# Fitting a minibinder to a greasy surface with charged edges

The site poses a mixed chemical problem: a binder must cover exposed leucine, phenylalanine and proline side chains while accommodating nearby arginines, lysines and polar backbone groups. The target is a carboxymuconolactone decarboxylase-like domain-containing protein from the Bacteroidota/Chlorobiota group.

Target sequence: MLRPFLRRALSRTEASLGVPVDYLRYVADHDPAALLKFGLLQPATAHRKVLPPEVYHAARIAATQAADCGTCVQVEVNAARASGVAPEAIRAVLAGEPLSVPEADAVSFARMTAGGEDPTEPRQRLRERFGDRGVVELALAVATAQAYPTIKRALGFATACSRVEVEV

Starting 71-residue binder: DLKDELFEAMIKIAKAVDKVDDKDLKQLAVAIVFDNNPDYYDSDGVSKEELREMIKELREILDRLKEKARN

Computed backbone of the complex, before any changes:
């Protein structure tokens, strides 16, 4: 059973994220230590030093879409907006509309990686443009973007994810 | 760097919580970490004063976890 102070803290997190956090409440209720350790992903999910935000966030949004989780996509869209990515660029990723070359490569990289395919060609083009550090950042972005829909699905919270209409 | 200090405190809390068998104290640690962590996707808008206060709160709960683990 969640203590009132923890329930209030998670409600503040929910308001900040703009999406339901019932899966976090579930973990906190049954294994608070697991939730603390899961929270340590946050620095990895935020690690961007060399990539432009529009390239970085295109990859995260695409990876999250591949997991079919609307609330996770909403969180990624909100993060992209907070990083200064133009709404038009975000909508283009969501709708599959034409993107700039580096953004299209990032989306292809993310979707192939999430689908279990080796993204050989987009990885090479991204490496040519942004260097090995840029590719490492993209790999981390895709992996961490998939962590949230994966844990939600494993715990039975993915159905709510699929029904959410994403707002830009 | 204050963000490094904040992250170090969070790692220490996660390690300390494994040594404690007090569910209420563990839940308090979660609440404090969630209330004293920069925004999930963006920490650049947090002032140095806010970071120092967050670090202070994290260190206080860390000390409580360490004290509990000794008993």
């Amino acid at each position: 059973m969640l203590r009132p102070f923890l329930r209030r803290a998670l409600s503040r997190t929910e308001a900040s994220l703009g999406v339901p956090v019932d899966y976090l409440r579930y973990v906190a209720d049954h294994d608070p230590a697991a939730l603390l350790k899961f929270g340590l992903l946050q620095p990895a999910t935020a690690h961007r030093k060399v990539l432009p935000p529009e390239v970085y966030h295109a990859a995260r949004i695409a990876a999250t879409q591949a997991a079919d989780c609307g609330t996770c996509v909403q969180v990624e869209v909100n993060a992209a907006r907070a990083s200064g990515v133009a709404p038009e660029a975000i909508r283009a990723v969501l709708a599959g509309e034409p993107l700039s070359v580096p953004e299209a490569d990032a989306v292809s990289f993310a979707r192939m990686t999430a689908g279990g395919e080796d993204p050989t060609e987009p990885r090479q083009r991204l490496r040519e443009r942004f260097g090995d550090r840029g590719v490492v950042e993209l790999a981390l972005a895709v992996a961490t973007a998939q962590a949230y829909p994966t844990i939600k699905r494993a715990l039975g919270f993915a159905t709510a994810c699929s029904r959410v209409e994403v707002e830009v | 760097d204050l963000k490094d200090e904040l992250f170090e405190a969070m790692i220490k809390i996660a390690k300390a919580v494994d040594k404690v068998d007090d569910k209420d104290l563990k839940q308090l640690a979660v609440a404090i970490v969630f209330d004293n962590n920069p925004d999930y996707y963006d920490s650049d808008g947090v002032s140095k004063e806010e970071l120092r206060e967050m670090i202070k709160e994290l260190r206080e709960i860390l000390d409580r976890l360490k004290e509990k683990a000794r008993n």

All structures and binding effects here are computed, not measured. Each round mutates the incumbent, the best binder so far, and mutations carry forward only where stated.

## Round 1

Q: Do threonine in place of Val30 and leucine in place of Pro38 make a better or worse binder?

A: A better one, as predicted, and both carry forward. On binder helix 2, Thr30 keeps valine's contacts with target Leu6, Leu35 and Leu36 and adds a hydrogen bond to the target's Pro32 backbone. Leu38 reaches target Arg12 and Thr13, whereas proline hardly met the target. Either mutation could account for the gain.

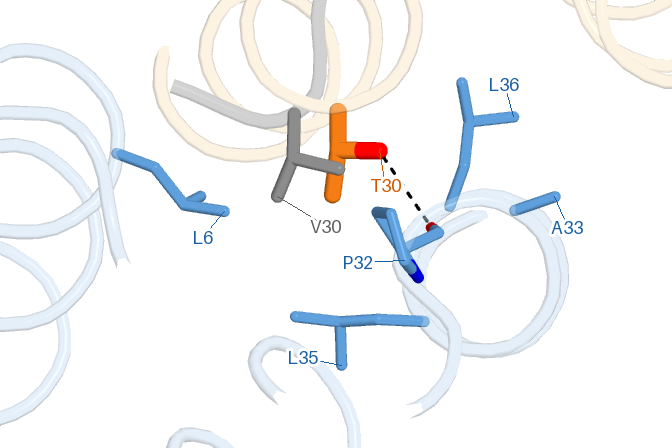
Threonine (orange) in place of Val30 (gray), with target Leu6, Pro32, Leu35 and Leu36 (blue). Each close-up shows one of several predicted models, with close polar atoms joined by dashes; a bond that most other predictions lack is treated as absent in the text.

## Round 2

Q: What happens to affinity with glutamate in place of Asp18 and valine in place of Lys26?

A: Predicted affinity holds steady. Glu18 preserves the salt bridge to target Lys37. Val26 gains contact with target Ala33, but binder Val17 loses it, suggesting an even trade.

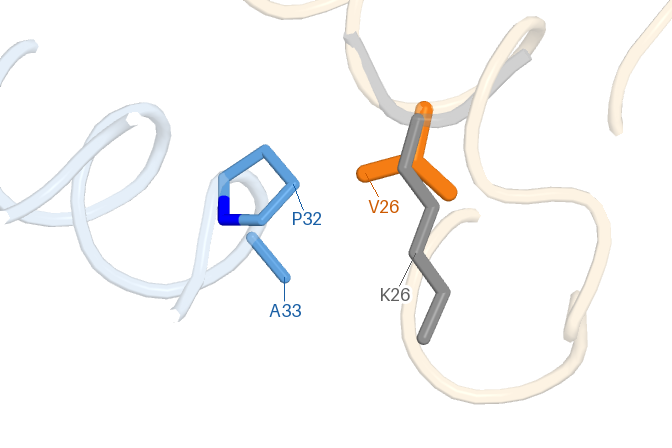
Valine in place of Lys26, with target Pro32 and Ala33.

## Round 3

Q: Do leucine in place of Ile11 and valine in place of Ala14 hurt binding?

A: Yes, modelled binding suffers greatly. On helix 1, Leu11 makes no lasting contact, while Val14 presses against target Leu36 and Lys37. The added bulk may shift the binder, whose Leu38 and Asp39 both lose target Arg12.

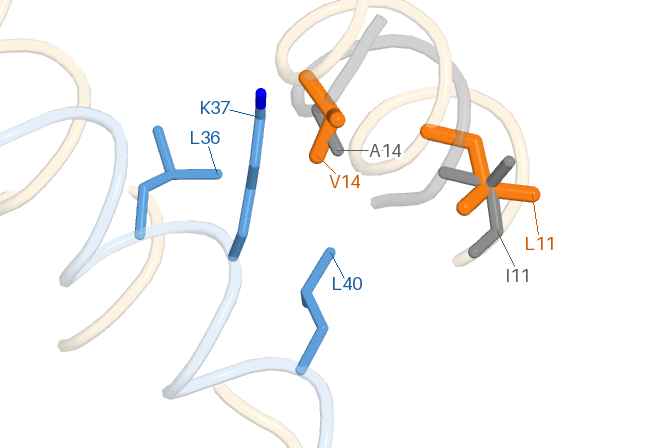
Valine in place of Ala14 and leucine in place of Ile11, with target Leu36, Lys37 and Leu40.

## Round 4

Q: Is the binder better or worse with phenylalanine in place of Lys23 and glutamine in place of Asp39?

A: Worse, by prediction. Phe23 cannot make lysine's hydrogen bond to the target's Asp29 backbone, and neutral Gln39 forfeits a salt bridge to target Arg12.

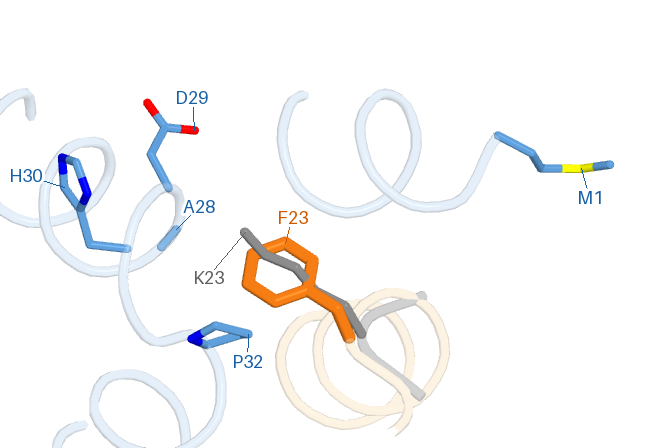
Phenylalanine in place of Lys23, with target Asp29 and Pro32.

## Round 5

Q: How does affinity respond to isoleucine in place of Lys26 and valine in place of Gln27?

A: Expected affinity falls sharply. Gln27 hydrogen-bonds to the backbone of target Met1 and Arg3, which valine's side chain cannot do. The variant has no reliable placement, so the cause is uncertain.

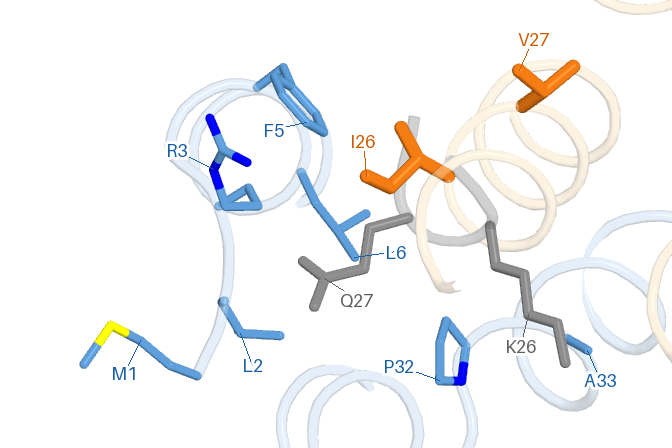
Valine in place of Gln27 and isoleucine in place of Lys26, overlaid on the earlier pose, with target Met1, Arg3 and Pro32.

## Round 6

Q: Does binding suffer with leucine in place of Lys26 and proline in place of Leu38?

A: Yes, in the prediction. Leu26 still touches target Pro32, but Pro38 gives up target Arg12 and Thr13, and binder Asp39 loses its salt bridge. This suggests that Leu38 contributes to the gain in round 1.

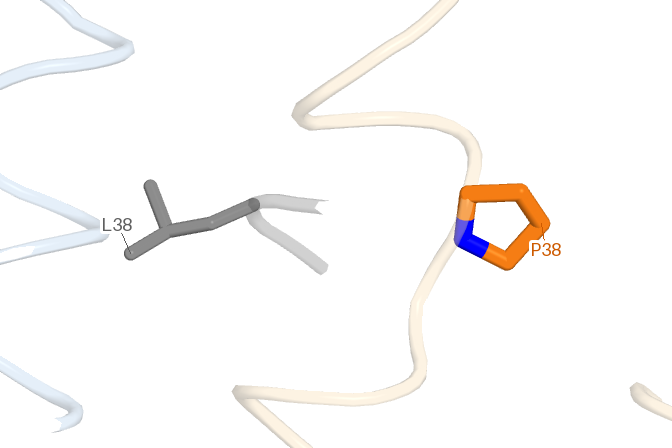
Proline in place of Leu38, with the old binder overlaid on the new pose.

## Round 7

Q: Does glutamate in place of both Gln27 and Leu28 make a better or worse binder?

A: A far worse one, as modelled. Glu27 keeps the hydrogen bond to target Arg3 but loses that to Met1. Glu28 leaves target Phe5, whose ring probably prefers leucine's hydrocarbon to a carboxylate.

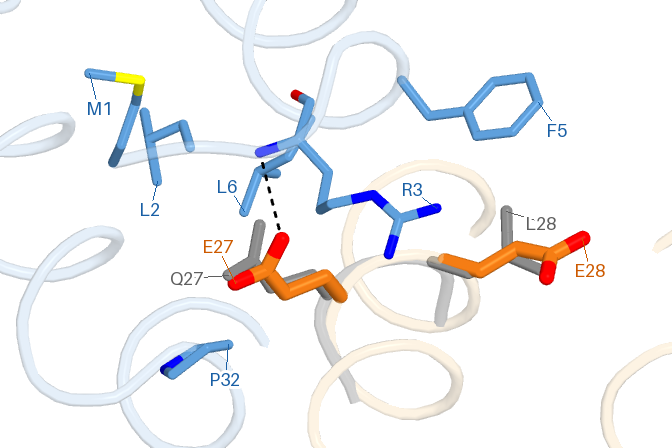
Glutamate in place of Gln27 and Leu28, with target Met1, Arg3 and Phe5.

## Round 8

Q: What happens to affinity with glutamine in place of Asp18 and phenylalanine in place of Gln27?

A: Computed affinity drops steeply. The mutations remove the charge paired with target Lys37 and put a bulky ring where a slim amide sits. Without a trustworthy pose, neither explanation can be checked.

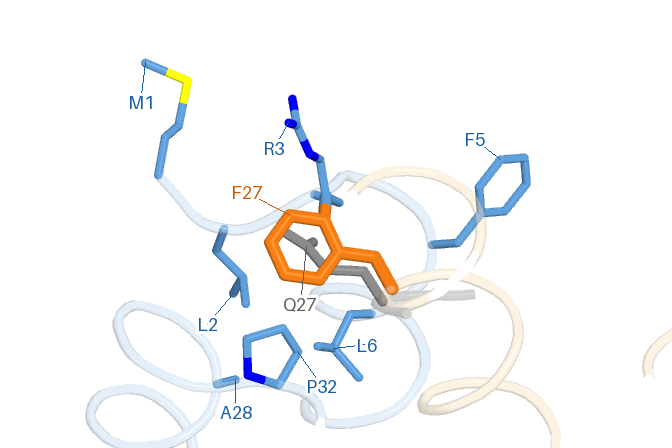
Phenylalanine in place of Gln27, with target Met1, Arg3 and Leu6.

## Round 9

Q: Do asparagine in place of Asp24 and arginine in place of Ala31 hurt binding?

A: Yes, predicted binding suffers badly, and no dependable pose emerges. Ala31 nestles against target Phe5 and Leu6, probably leaving little room for arginine, while Asn24 lacks the charge that pairs with target Arg3.

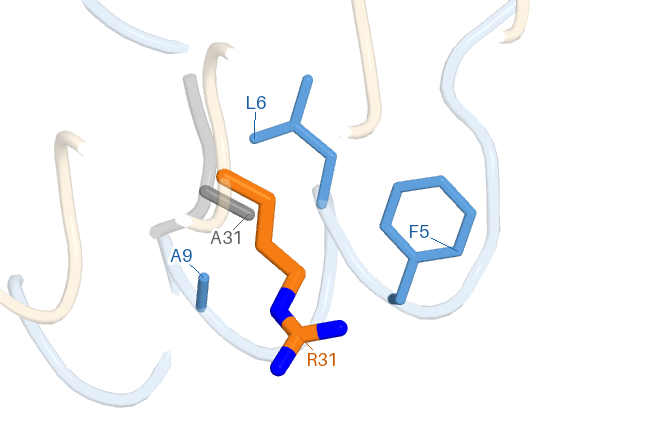
Arginine in place of Ala31, with target Phe5, Leu6 and Ala9.

## Round 10

Q: Is the binder better or worse with isoleucine in place of Lys26 and glutamate in place of Gln27?

A: Neither; it is predicted to stay comparable. Ile26 adds contact with target Ala33, perhaps offsetting Glu27's lost bond to target Met1. This casts suspicion on Val27 in round 5 and Glu28 in round 7.

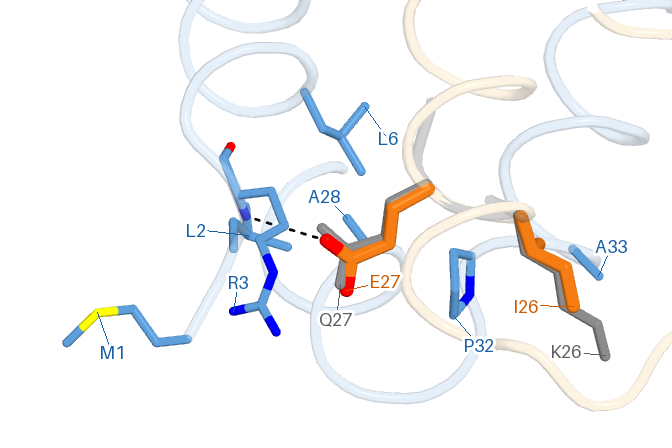
Glutamate in place of Gln27 and isoleucine in place of Lys26, with target Arg3, Pro32 and Ala33.

## Round 11

Q: How does affinity respond to glutamine in place of Asp24 and phenylalanine in place of Leu28?

A: Modelled affinity falls. Gln24 still touches target Arg3, but the salt bridge is gone. Phe28 meets target Phe5 as leucine does, finding no new partner for its extra bulk.

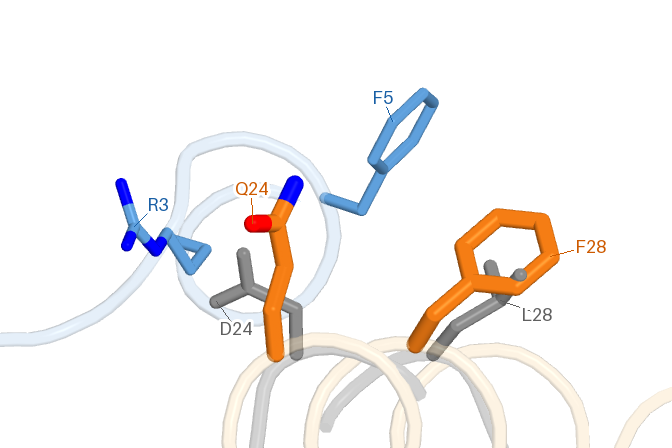
Glutamine in place of Asp24 and phenylalanine in place of Leu28, with target Arg3 and Phe5.

## Round 12

Q: Does binding suffer with leucine in place of Gln27 and valine in place of Ala29?

A: Yes, severely, according to the prediction. Leu27 loses both backbone hydrogen bonds and retains only target Pro32. Position 29 just grazes target Leu36 either way, making Leu27 the likelier cause.

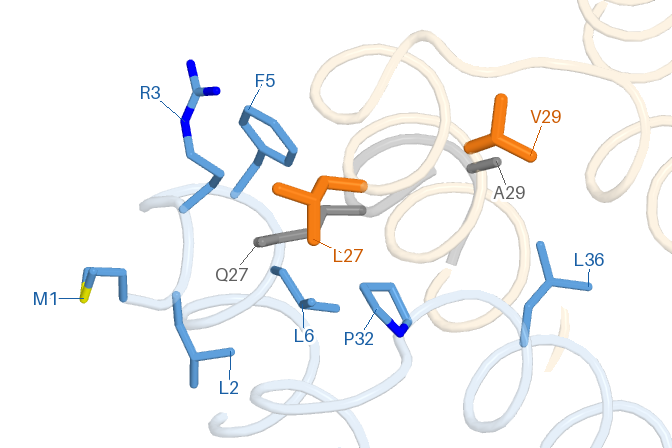
Leucine in place of Gln27 and valine in place of Ala29, with target Arg3, Pro32 and Leu36.

## Round 13

Q: Do arginine in place of Lys26 and glutamine in place of Ala31 make a better or worse binder?

A: A much worse one is predicted, with no reliable pose. As in round 9, a long polar side chain at position 31 may crowd target Phe5 and Leu6, though Arg26 could share the blame.

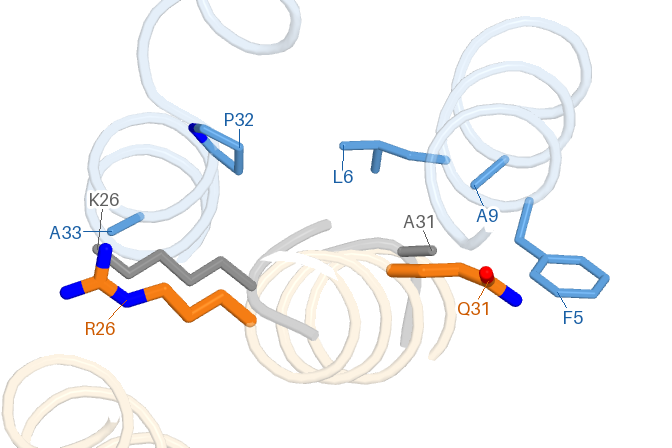
Glutamine in place of Ala31 and arginine in place of Lys26, with target Phe5, Leu6 and Pro32.

## Round 14

Q: What happens to affinity with arginine in place of Lys26 and asparagine in place of Gln27?

A: Predicted affinity plunges. Asparagine keeps the amide but, one carbon shorter, may not reach the target backbone. The pose is uncertain, and Arg26 again clouds the comparison.

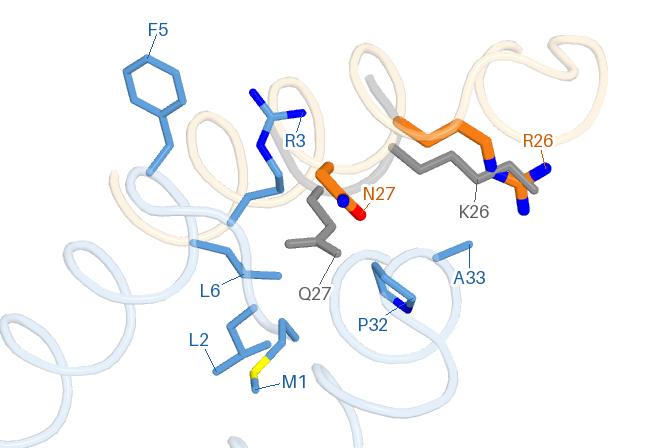
Asparagine in place of Gln27 and arginine in place of Lys26, with target Met1, Arg3 and Pro32.

## Round 15

Q: Do arginine in place of Lys23 and asparagine in place of Asp35 hurt binding?

A: No, they are predicted to help, and both join the incumbent. Arg23 keeps the hydrogen bond to the target's Asp29 backbone, while Asn35 exchanges a salt bridge with target Arg12 for a hydrogen bond. These contacts do not clearly explain the gain.

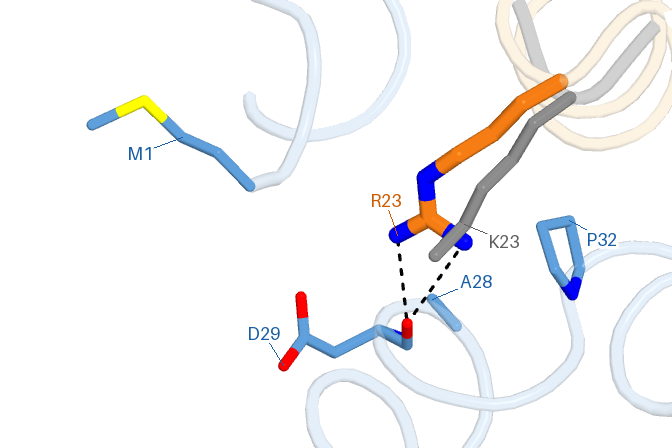
Arginine in place of Lys23, with target Ala28, Asp29 and Pro32.

## Round 16

Q: Is the binder better or worse with glutamate in place of both Asp24 and Leu28?

A: Worse, as computed. Glu24 restores a salt bridge to target Arg3 that the new incumbent lacks, yet Glu28 scarcely reaches target Phe5. The lost hydrophobic packing plausibly outweighs the added charge pair.

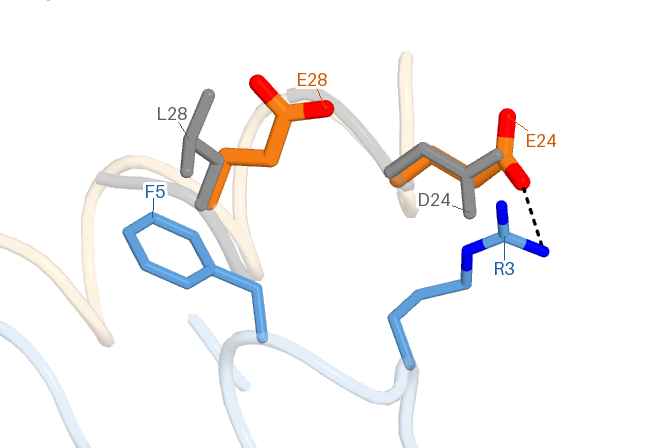
Glutamate in place of Asp24 and Leu28, with target Arg3 and Phe5.

## Round 17

Q: How does this incumbent's affinity respond to isoleucine in place of Lys26 and glutamate in place of Gln27?

A: Expected affinity stays level, echoing round 10. Ile26 rests against target Pro32 and Ala33. Glu27, shaped like glutamine, retains its packing and the bond to target Arg3, though not that to Met1.

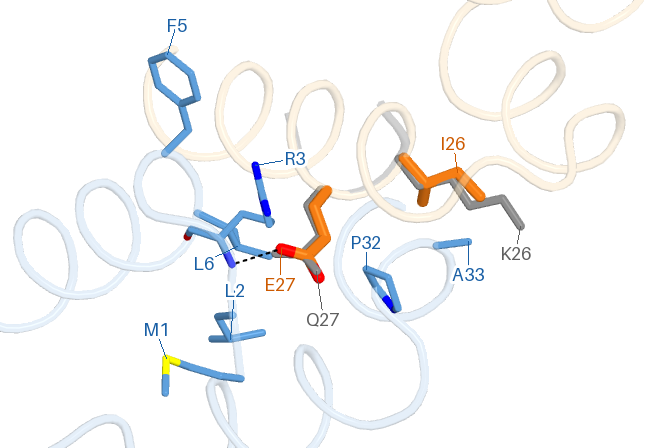
Glutamate in place of Gln27 and isoleucine in place of Lys26, with target Arg3, Pro32 and Ala33.

## Round 18

Q: Does binding suffer with glutamine in place of Met10 and glutamate in place of Leu28?

A: Yes, modelled binding weakens. Gln10 still meets target Leu40 and Glu28 target Phe5, but polar groups probably suit these greasy partners poorly. Binder Ile13 and Val17 also lose target Leu36.

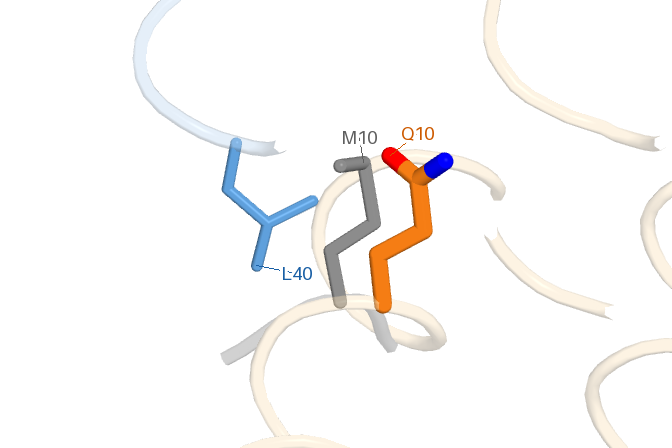
Glutamine in place of Met10, with target Leu40.

## Round 19

Q: Do methionine in place of Gln27 and histidine in place of Leu38 make a better or worse binder?

A: Neither; the prediction is comparable. Met27 keeps glutamine's packing without its hydrogen bonds, suggesting that shape matters here. His38 adds hydrogen bonds to target Thr13, which may compensate.

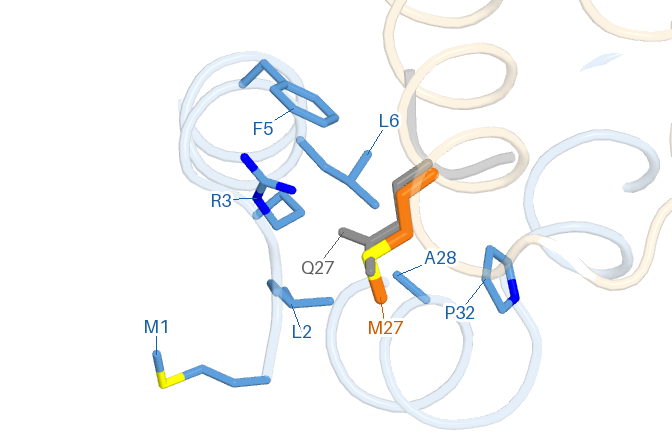
Methionine in place of Gln27, with target Leu2, Arg3, Leu6 and Pro32.

## What this target wants

The best design comes from round 15. It carries Arg23, Thr30, Asn35 and Leu38, and is predicted to bind far better than the start, with a confidently modelled interface.

Final sequence: DLKDELFEAMIKIAKAVDKVDDRDLKQLATAIVFNNNLDYYDSDGVSKEELREMIKELREILDRLKEKARN

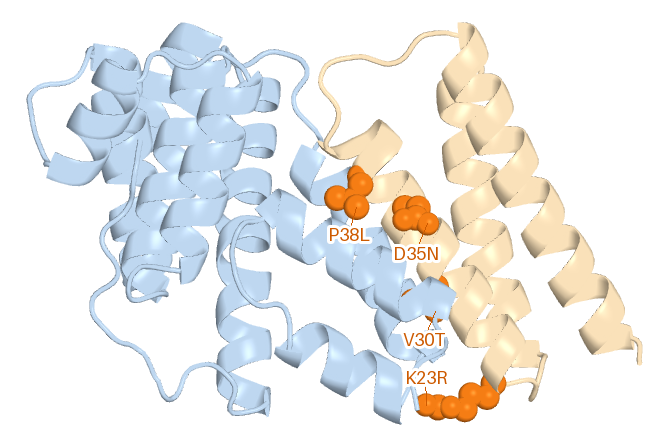
The final complex, with the target pale blue, the binder pale orange and the mutated side chains as orange spheres.

The predictions favor a largely hydrophobic binder face: Leu28 and a small Ala31 against target Phe5, Thr30 and Phe34 against target Leu35, and Met10, Ile13 and Val17 along target Leu40 and Leu36. At position 27 they favor a long, slender side chain: glutamine bonds to the target backbone, and glutamate or methionine can be comparable in some pairings.

Around the edge, they favor a hydrogen-bond donor at 23 for the target's Asp29 backbone, an acid at 18 for target Lys37, and Asn35, Leu38 and Asp39 around target Arg12.

They disfavor glutamate at 28, long polar residues at 31, proline at 38, added bulk at 14, and valine, leucine, phenylalanine or asparagine at 27. Because every mutation is tested with a partner, these single-position preferences remain inferences.